# Design review: a nanobody against fission yeast Otu1

The starting design was a 125-residue nanobody that sat with all three CDR loops against otu1, a putative ubiquitin thioesterase from Schizosaccharomyces pombe. All structures and binding effects described here were predicted by computer, not measured in a laboratory.

Target sequence: MSSLRLRLKYENQSAVETVEANATVGSFLDLVAAKFSLPRNSIALKFGFPPQDIPLVNSDVPLSTLVSSGQQILVLKNAATSFSTNEPAKPPIPNAATKPTFPPQTEISNPPAVSHQSKNTSQDPPYVSTPIGDIALRVMPDDNSCLFRALSKPLGFSPYELREIVANQVLSNPDIYSTAILGKPSIEYASWIRKETSWGGYIELSILSSHFGVEICSVDVKTGRVDSYNPQPATGQRTYIVYSGIHYDLAALAAVLWDTDVDVVLFDASDVTITPYVQQLASLLKNMHYYTDTASFSIRCTICGTGLVGEKDATAHALATGHTQFGEY

Starting nanobody: DVQLVESGGGLVQPGGSLRLSCAASGFTFSHYDVGWFRQAPGKEREFIGAISGSGSYTYYAVSEKGRFTISRDNSKNTLYLQMNSLRPEDTAVYYCAADFGVDYYWRSPTAYDYWGQGTLVTVSS

The predicted pose of the binder on its target:
């Protein structure tokens, strides 16, 4: 992929912009200035968590060396003191051994506030407190696109676009994606995965990881197992999804639990501390029974993929959802 | 280029019904989730519901379950909101919105990239 998909945030406004991979800091700054009607020399840009300055003095530097697709760019209007020399001369180097400035956490606390399941209220999502901040679960809609929805933020593309990328990779590489691998011809698989009702799984994770160069770590709620999808070549970035047996959600470092605009969803792949924090979140979710035990299922809904035990469960599912197509698990 | 234009708002009596439309242009409508929000005077924008690109999945705010129905017609590039059993507290400006890149926290206004100008619904006797 030769483009960056970025969410721009200025005050209460946001926009998604796609820029070419060779776009410079200078050309991006021009785009931002036009987009929000701001004087070019009044703009500061920040990214990541904690928010770090994008250096603006080296306007010829490719933007892709500083930020990654799927990141949010905070746009700030500087005060009229534009001659401040307090800005760092260069961006901080990402460091897996970063020292958090948070107060020391003497105990991992799992109070009721960390255990509540999100719903359509202002209640907090499930989260764990860590020395670097809160690792929170961002719950995806309960549909068959949940894998693609969980990956939309970190990869910077809609679920539709991610499905198209998978389909195109399958069609472009029929020797790799043979009937033996896919369970059907590559043309049929590509048509199938384009449907919103088709489940994504490990094939899709592998393709998307390699296409974007982002390591995708799937953390299983029931077992705590981490399945890593490692790209070749790699950008050095990693994202975490949380697998509950039939559903995928996103793990995020949440600076503000109720404000997903400032979430960090891409991590330095060399930072060995993040995976254990996401496993702590998975352990919390396990204690909340936020998982489906697929080992006991004998049938599944072929429309939504829900695992079911026997005819009574299938009938209840049909009444609740209107789905009446079932297959063996 | 991207345009979302709401219509169908107006004055309606309590207990009545109203159907809102949102005409979309400037993008491939069927590829993206679209949703309805409302904003009563002095309040924040409130999520009503959303519908997936093909229309296979619909989502509603818990408070609106059973009274409102979201649908779309991709051949006409139009999103609909059918509102029944209207109450005075449903008085608000109703907005449609499109989610182009981040389908992440889709109950929040911040997840939607483009917005219509809104249509006023007034429910009073």
């Amino acid at each position: 992929m030769s483009s960056l998909r970025l969410r721009l945030k200025y005050e209460n406004q946001s926009a998604v912009e796609t820029v070419e991979a060779n776009a410079t800091v200078g050309s991006f700054l021009d785009l931002v200035a036009a987009k929000f009607s701001l004087p070019r020399n009044s703009i500061a840009l920040k990214f990541g968590f904690p928010p770090q300055d994008i250096p603006l003095v080296n306007s010829d530097v490719p933007l892709s060396t500083l930020v990654s697709s799927g990141q949010q760019i905070l746009v700030l209007k500087n005060a009229a003191t534009s001659f401040s020399t307090n800005e760092p001369a260069k961006p901080p180097i990402p460091n897996a051994a970063t020292k958090p400035t948070f107060p020391p956490q003497t105990e991992i606390s799992n109070p009721p506030a960390v255990s509540h399941q999100s719903k359509n209220t202002s209640q907090d999502p499930p989260y764990v407190s860590t020395p670097i901040g809160d690792i929170a679960l961002r719950v995806m809609p309960d549909d068959n696109s949940c894998l693609f929805r969980a990956l939309s933020k970190p990869l910077g593309f809609s679920p539709y676009e991610l499905r198209e990328i998978v389909a195109n990779q399958v069609l472009s590489n029929p020797d790799i994606y043979s009937t033996a691998i896919l369970g059907k011809p590559s043309i049929e698989y590509a048509s199938w995965i384009r449907k919103e009702t088709s489940w994504g799984g490990y094939i899709e994770l592998s393709i998307l990881s390699s296409h974007f160069g982002v390591e995708i770590c799937s953390v299983d709620v029931k077992t705590g197992r981490v399945d890593s999808y490692n790209p070749q070549p790699a950008t050095g970035q990693r994202t975490y999804i949380v697998y509950s047996g039939i559903h995928y959600d996103l793990a995020a470092l949440a600076a503000v639990l109720w404000d997903t605009d400032v979430d960090v969803v891409l991590f330095d792949a060399s930072d060995v501390t993040i995976t254990p924090y996401v496993q702590q979140l998975a352990s919390l979710l396990k204690n909340m029974h936020y998982y489906t035990d697929t080992a006991s299922f004998s049938i599944r809904c072929t429309i939504c993929g829900t695992g079911l035990v026997g005819e009574k469960d299938a009938t209840a599912h049909a009444l609740a959802t209107g789905h009446t197509q079932f297959g063996e698990y | 280029d991207v345009q979302l234009v709401e219509s169908g708002g107006g004055l309606v009596q309590p207990g009545g019904s109203l159907r809102l439309s949102c005409a979309a242009s400037g993008f491939t409508f069927s590829h993206y989730d679209v949703g309805w929000f409302r904003q009563a005077p002095g309040k924040e924008r409130e999520f009503i519901g959303a519908i997936s690109g093909s229309g296979s999945y619909t989502y509603y705010a818990v408070s609106e379950k059973g009274r409102f129905t979201i649908s779309r017609d991709n051949s006409k590039n139009t999103l609909y909101l059918q509102m029944n059993s209207l109450r005075p507290e449903d008085t608000a400006v109703y907005y449609c919105a499109a989610d182009f890149g981040v389908d992440y926290y889709w109950r929040s206004p911040t997840a939607y990239d483009y917005w219509g100008q809104g249509t006023l619904v007034t429910v009073s006797s």

Numbering runs sequentially along each chain, without an antibody scheme. In CDR1, His31 hydrogen-bonded to target Tyr160, and Asp33 formed a salt bridge with target Arg149. CDR2 gathered hydrogen bonds around target Glu196 and laid Tyr57 and Tyr59 against target Asp143. In CDR3, Tyr104 nestled among target Arg138, Met140, Lys153, Leu250 and Thr260 and hydrogen-bonded to Asp263.

## 1. Y104D + Y105S

Predicted affinity decreased sharply with Y104D + Y105S. The mutant gave up Tyr104, with its many neighbors, and Tyr105, which had rested on target Thr260, and it could not be placed reliably. Small polar side chains probably could not replace that aromatic surface. The starting design remained the running best.

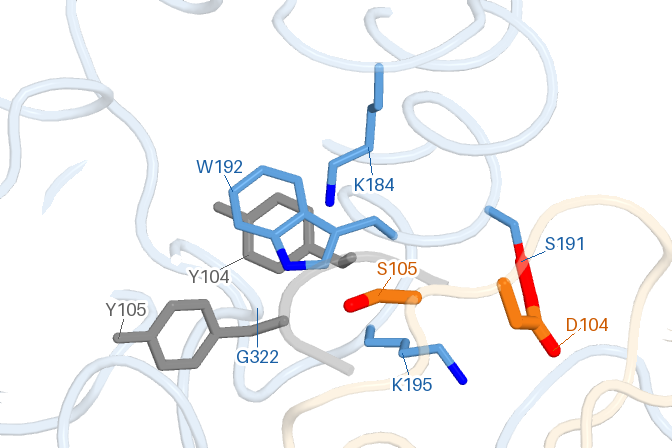
Y104D + Y105S, with the old binder overlaid on the new pose, old side chains gray, new ones orange, and target residues including Lys184, Trp192 and Lys195 blue. Dashes in these pictures mark polar contacts in a single prediction; the description keeps to bonds found in a majority of the models.

## 2. S54G + Y105E + T110E

The modelled interface improved with S54G + Y105E + T110E, which became the running best. Gly54 kept only the serine's backbone hydrogen bond to target Glu196, but the pose shifted and binder Gly55 and Ser56 added bonds to that glutamate, while binder Asp33 no longer sat near its like charge. Glu105 still lay on target Thr260, and position 110 lost its hydrogen bond to target Asp261. A better fit around Glu196 may explain the gain.

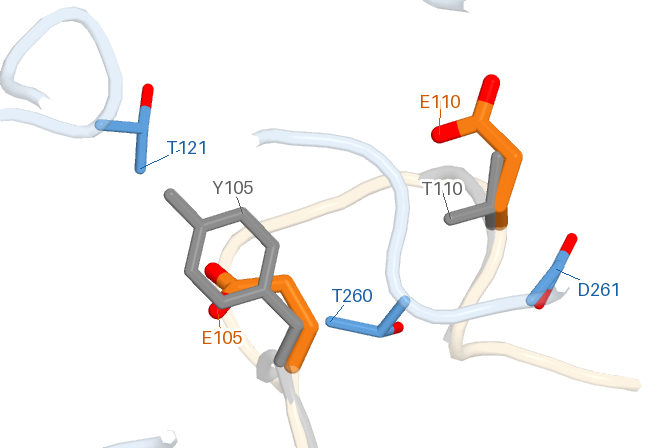
T110E + Y105E near target Thr260 and Asp261, with the old binder overlaid on the new pose.

## 3. V102T + W106Y + E110T

Computed binding held level with V102T + W106Y + E110T, so the mutations were not kept. Tyr106 preserved the tryptophan's contact with target Pro141 and added a hydrogen bond to target Arg149. Thr102, however, lost the valine's packing against target Gly156 and Phe157, and position 110 still only grazed target Asp261. Gains and losses may have cancelled.

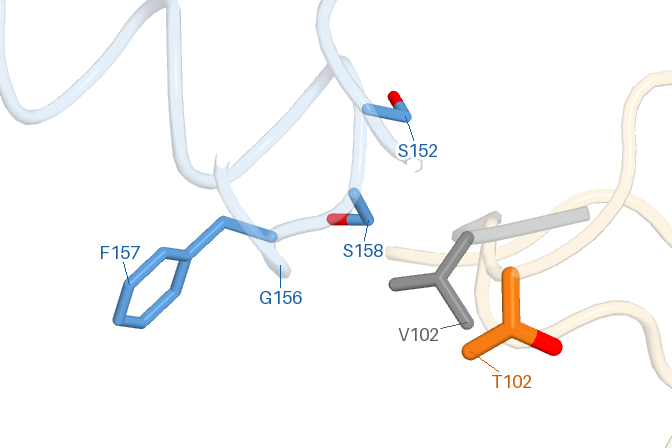
V102T beside target Ser152, Gly156, Phe157 and Ser158.

## 4. Y104K + R107E + E110R

Y104K + R107E + E110R was predicted to destabilize the complex severely and was dropped. Tyr104 had filled its niche and Arg107 had touched target Thr121, but the mutant had no dependable placement. Losing the ring, as in the first mutant, was a plausible cause, although the two charge reversals could have contributed.

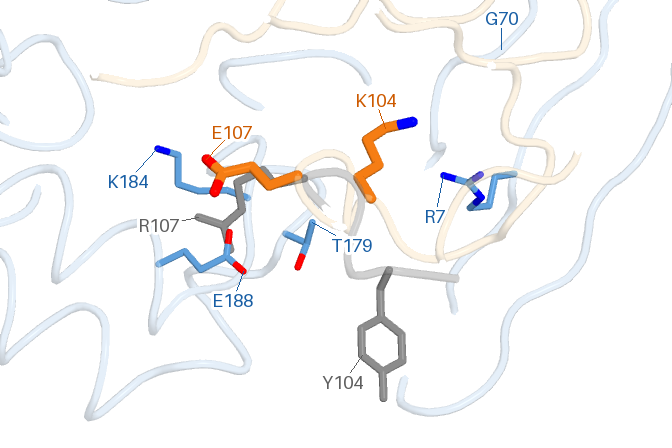
Y104K + R107E with target Arg7, Lys184 and Glu188, the old binder superimposed on the new pose.

## 5. D103S + W106Y + E110R

With D103S + W106Y + E110R, predicted affinity increased, giving a new running best. Asp103 had hydrogen-bonded to target Thr260 but sat close to the like charge of target Asp261, which neutral Ser103 merely brushed. Arg110, replacing a glutamate that made little contact, formed salt bridges with target Asp259 and Asp261, despite approaching target Lys9. Tyr106 stayed on target Pro141. The charge changes likely suited this acidic target loop, though neither was tested alone.

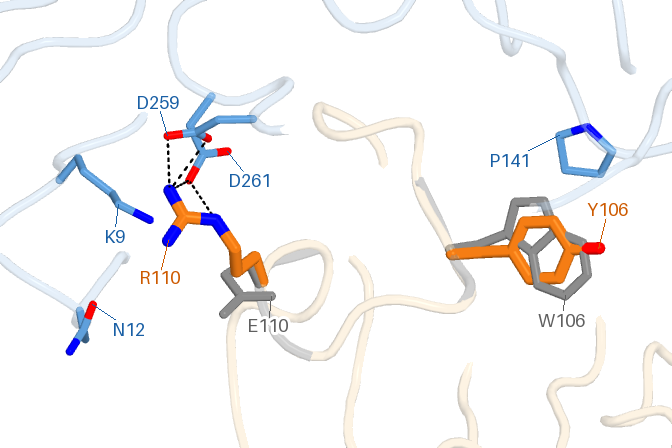
E110R + W106Y near target Pro141, Asp259 and Asp261, with the old binder overlaid on the new pose.

## 6. A50T + V102T + Y106F

Computed binding probably went down with A50T + V102T + Y106F, and the running best stood. Position 50 had no consistent target contact before or after, and Phe106 retained target Pro141. Thr102 only skimmed target Gly156 and Phe157, where valine had packed, and binder Tyr59 lost its packing against target Asp143. That loosening could account for a decline.

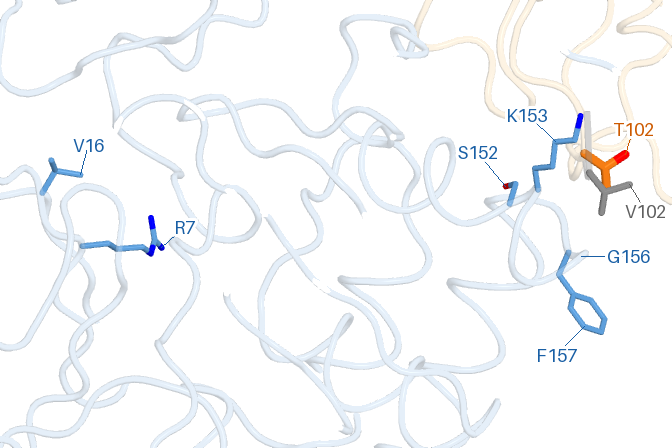
V102T among target Ser152, Lys153, Gly156 and Phe157.

## 7. V102T + S103L + Y106F

V102T + S103L + Y106F was computed to be unfavorable and was discarded. Thr102 settled against target Ser152, Lys153 and Gly156, Leu103 reached target Arg7, and Phe106 added target Ile108. In the shifted pose, however, binder His31 lost its hydrogen bond to target Tyr160, and binder Tyr59 its packing against target Pro141 and Asp143. The new contacts apparently did not repay those losses.

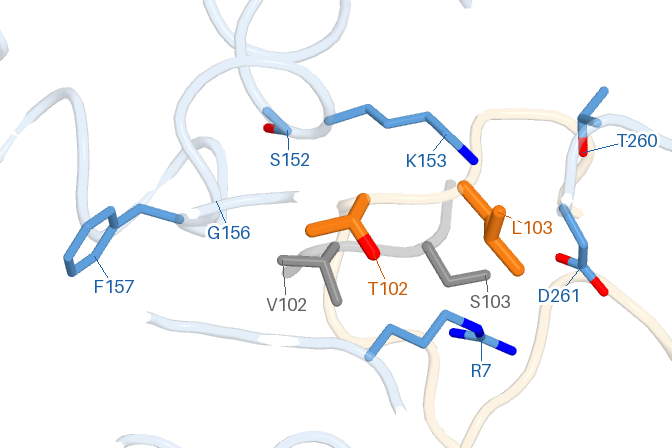
V102T + S103L with target Arg7, Lys153, Gly156 and Asp261.

## 8. G54E + V102T

G54E + V102T left predicted affinity about the same and was not carried forward. Glu54 kept the backbone hydrogen bond to target Glu196 and added side-chain contact, perhaps offset by repulsion between the two acids. Thr102 again touched target Gly156 and Phe157 more lightly than valine had.

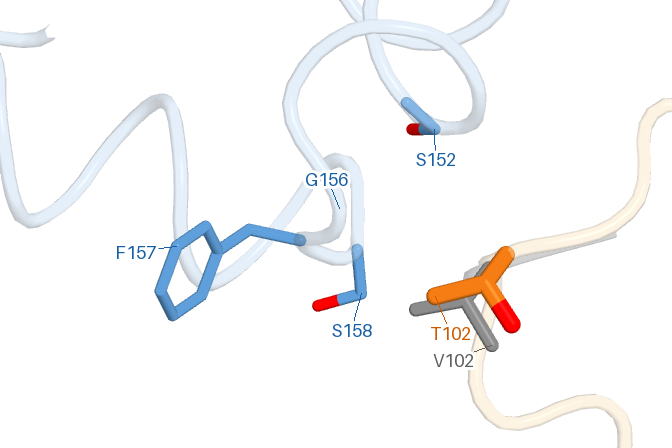
V102T near target Gly156 and Phe157, the old binder superimposed on the new pose.

## 9. G53Y + V102T + Y106F

G53Y + V102T + Y106F was predicted to stabilize the complex and became the running best. Gly53 had scarcely reached target Glu196, whereas Tyr53 lay across target Pro159, Tyr160 and Glu196 and hydrogen-bonded to Arg163. Thr102 made only faint contacts, and Phe106 remained on target Pro141. Those two mutations had appeared together twice without a gain, so Tyr53 was the likeliest contributor, its ring covering surface that glycine could not, though it was never isolated.

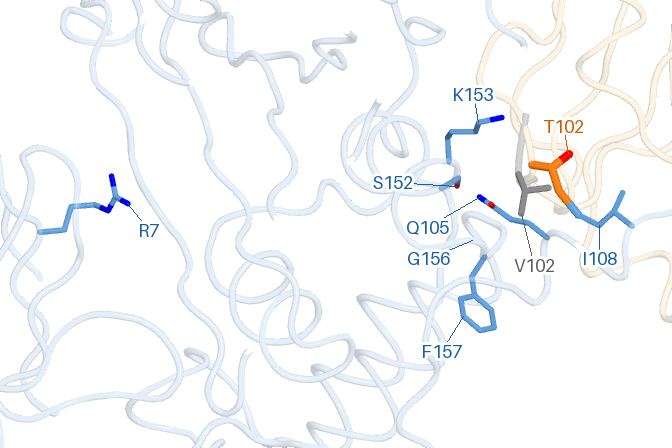
V102T with target Gln105, Lys153, Gly156 and Phe157.

## 10. H31I + G101L + T102N + Y104D + D113L

The modelled interface deteriorated badly with H31I + G101L + T102N + Y104D + D113L, and none was kept. Gly101 and Thr102 had made little contact, but His31 had bonded to target Tyr160, Asp113 had touched target Ile108, and Tyr104 had occupied its niche. No trustworthy pose emerged, again suggesting that Tyr104 was an anchor, although five simultaneous mutations blurred the cause.

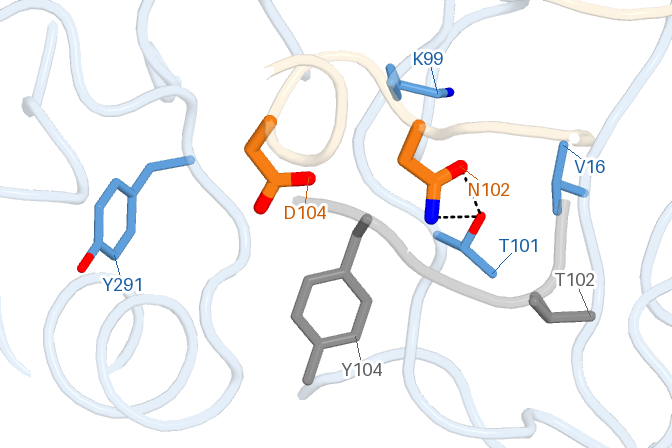
Y104D + T102N with target Val16, Lys99, Thr101 and Tyr291, the old binder overlaid on the new pose.

## 11. Y32N + Y59N + T102I + P109M

Computed binding went down with Y32N + Y59N + T102I + P109M, leaving the running best unchanged. Tyr32 had engaged target Ser158 and Glu161, and Tyr59 target Pro141 and Asp143, but the shorter asparagines kept none of these contacts. Ile102 found target Gly70, Gln71 and Gly156, while position 109 still lacked a steady partner. Binder Ser56 also lost its backbone bond to target Glu196. Removing two rings probably cost more than the shifted pose recovered.

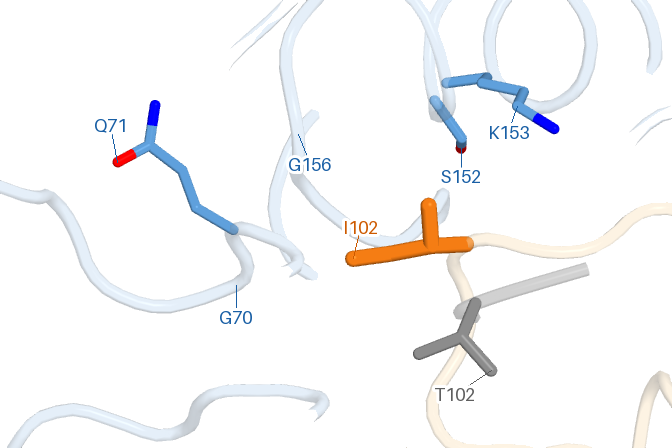
T102I near target Gly70, Gln71 and Gly156, with the old binder overlaid on the new pose.

## 12. D33E + V62D + E64V + A98K + F100R

D33E + V62D + E64V + A98K + F100R was computed to be favorable and became the running best. Glu33 preserved the salt bridge to target Arg149. In the framework, Asp62 formed a new one with target Lys99, where valine had made no lasting contact. Val64, Lys98 and Arg100 had no steady target partners, and Phe100's contact with target Ile108 was gone, but binder Thr102 now rested on target Phe157. The added charge pair was a plausible but unproven explanation.

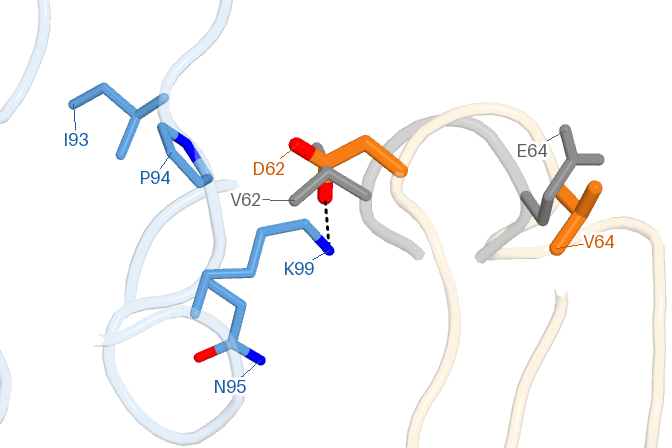
V62D + E64V near target Pro94, Asn95 and Lys99, the old binder superimposed on the new pose.

## 13. Y53H + G54N + R110L

Predicted affinity decreased steeply with Y53H + G54N + R110L, which was set aside. His53 and Asn54 both hydrogen-bonded to target Glu196, but histidine lost the tyrosine's contact with target Pro159 and its bond to Arg163. Leu110 traded a salt bridge with target Asp259 for nonpolar contact with charged Asp261. Binder Tyr57 also let go of target Asn144. Any of these losses could have mattered.

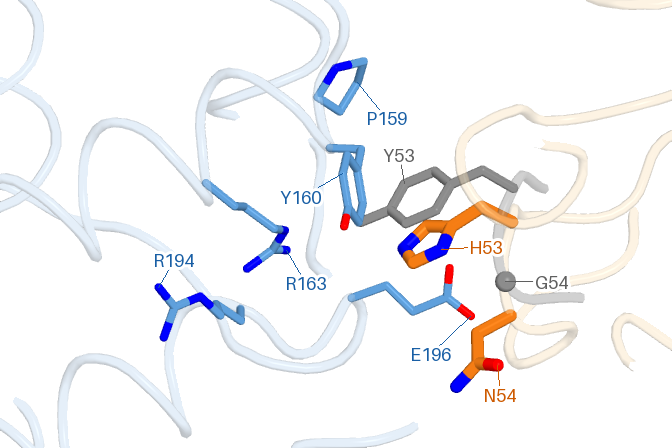
Y53H + G54N beside target Pro159, Tyr160, Arg163 and Glu196.

## 14. G54E

The modelled interface was no better or worse with G54E alone, so glycine stayed. Glu54 retained the backbone bond to target Glu196, packed against it and added a bond to its backbone. Bringing two negative charges together, along with the loss of binder Tyr57's contacts with target Asn144, may have offset these additions.

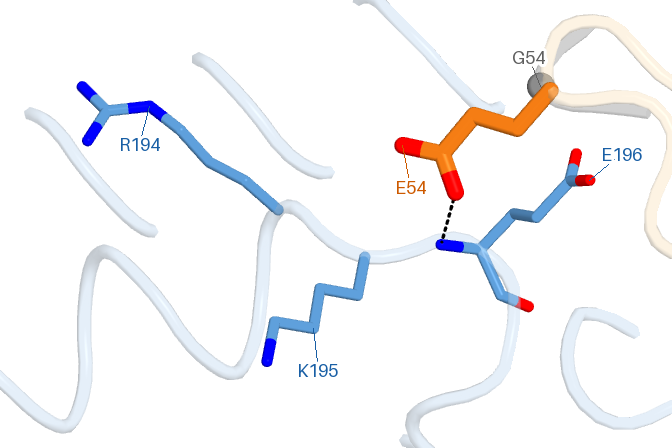
G54E beside target Arg194, Lys195 and Glu196.

## 15. E33D + G54E

Computed binding was essentially unchanged by E33D + G54E, and the running best stood. Asp33 bridged to target Arg149 just as glutamate had, and Glu54 repeated its mix of contact and like charge at target Glu196. Comparison with G54E alone suggested that the length of the acid at position 33 mattered little.

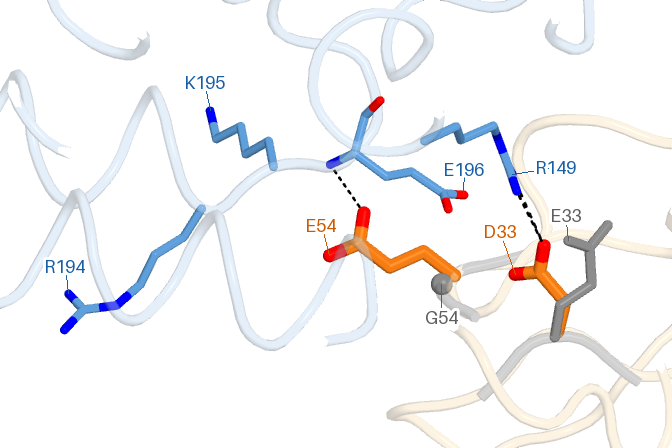
G54E + E33D with target Arg149, Arg194, Lys195 and Glu196.

## The final design and what the target favors

Mutant 12 was the best overall, with a confidently modelled interface and predicted binding far above that of the starting design. It carried D33E + G53Y + S54G + V62D + E64V + A98K + F100R + V102T + D103S + Y105E + W106F + T110R.

Final nanobody: DVQLVESGGGLVQPGGSLRLSCAASGFTFSHYEVGWFRQAPGKEREFIGAISYGGSYTYYADSVKGRFTISRDNSKNTLYLQMNSLRPEDTAVYYCAKDRGTSYEFRSPRAYDYWGQGTLVTVSS

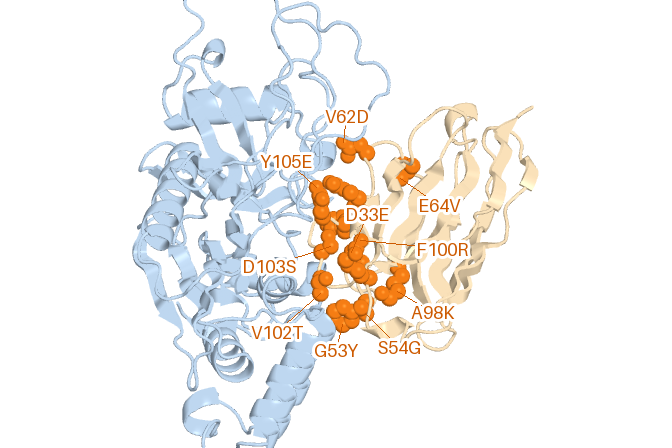
The whole final complex, with the target pale blue, the binder pale orange, and side chains that differ from the start as orange spheres.

The predictions favored an interface carried by aromatic side chains. Binder Tyr104 combined packing around target Met140 and Leu250 with a hydrogen bond to Asp263, and every mutant that replaced it, always alongside other mutations, lost a reliable pose. Tyrosine also suited binder position 53, against target Pro159, Tyr160 and Arg163, and positions 57 and 59, around target Asp143. At binder position 106, tryptophan, tyrosine and phenylalanine all covered target Pro141.

Around those rings, the predictions favored CDR2 backbone and serine hydrogen bonds to target Glu196, binder His31 on target Tyr160, and complementary charges: either acid at 33 for target Arg149, aspartate at 62 for target Lys99, and arginine at 110 for target Asp259. They argued against replacing the binder's tyrosines at 53, 59 and 104 with smaller or charged side chains, and against facing the target's acidic Asp259 to Asp261 stretch with an acid at 103, or an acid or leucine at 110.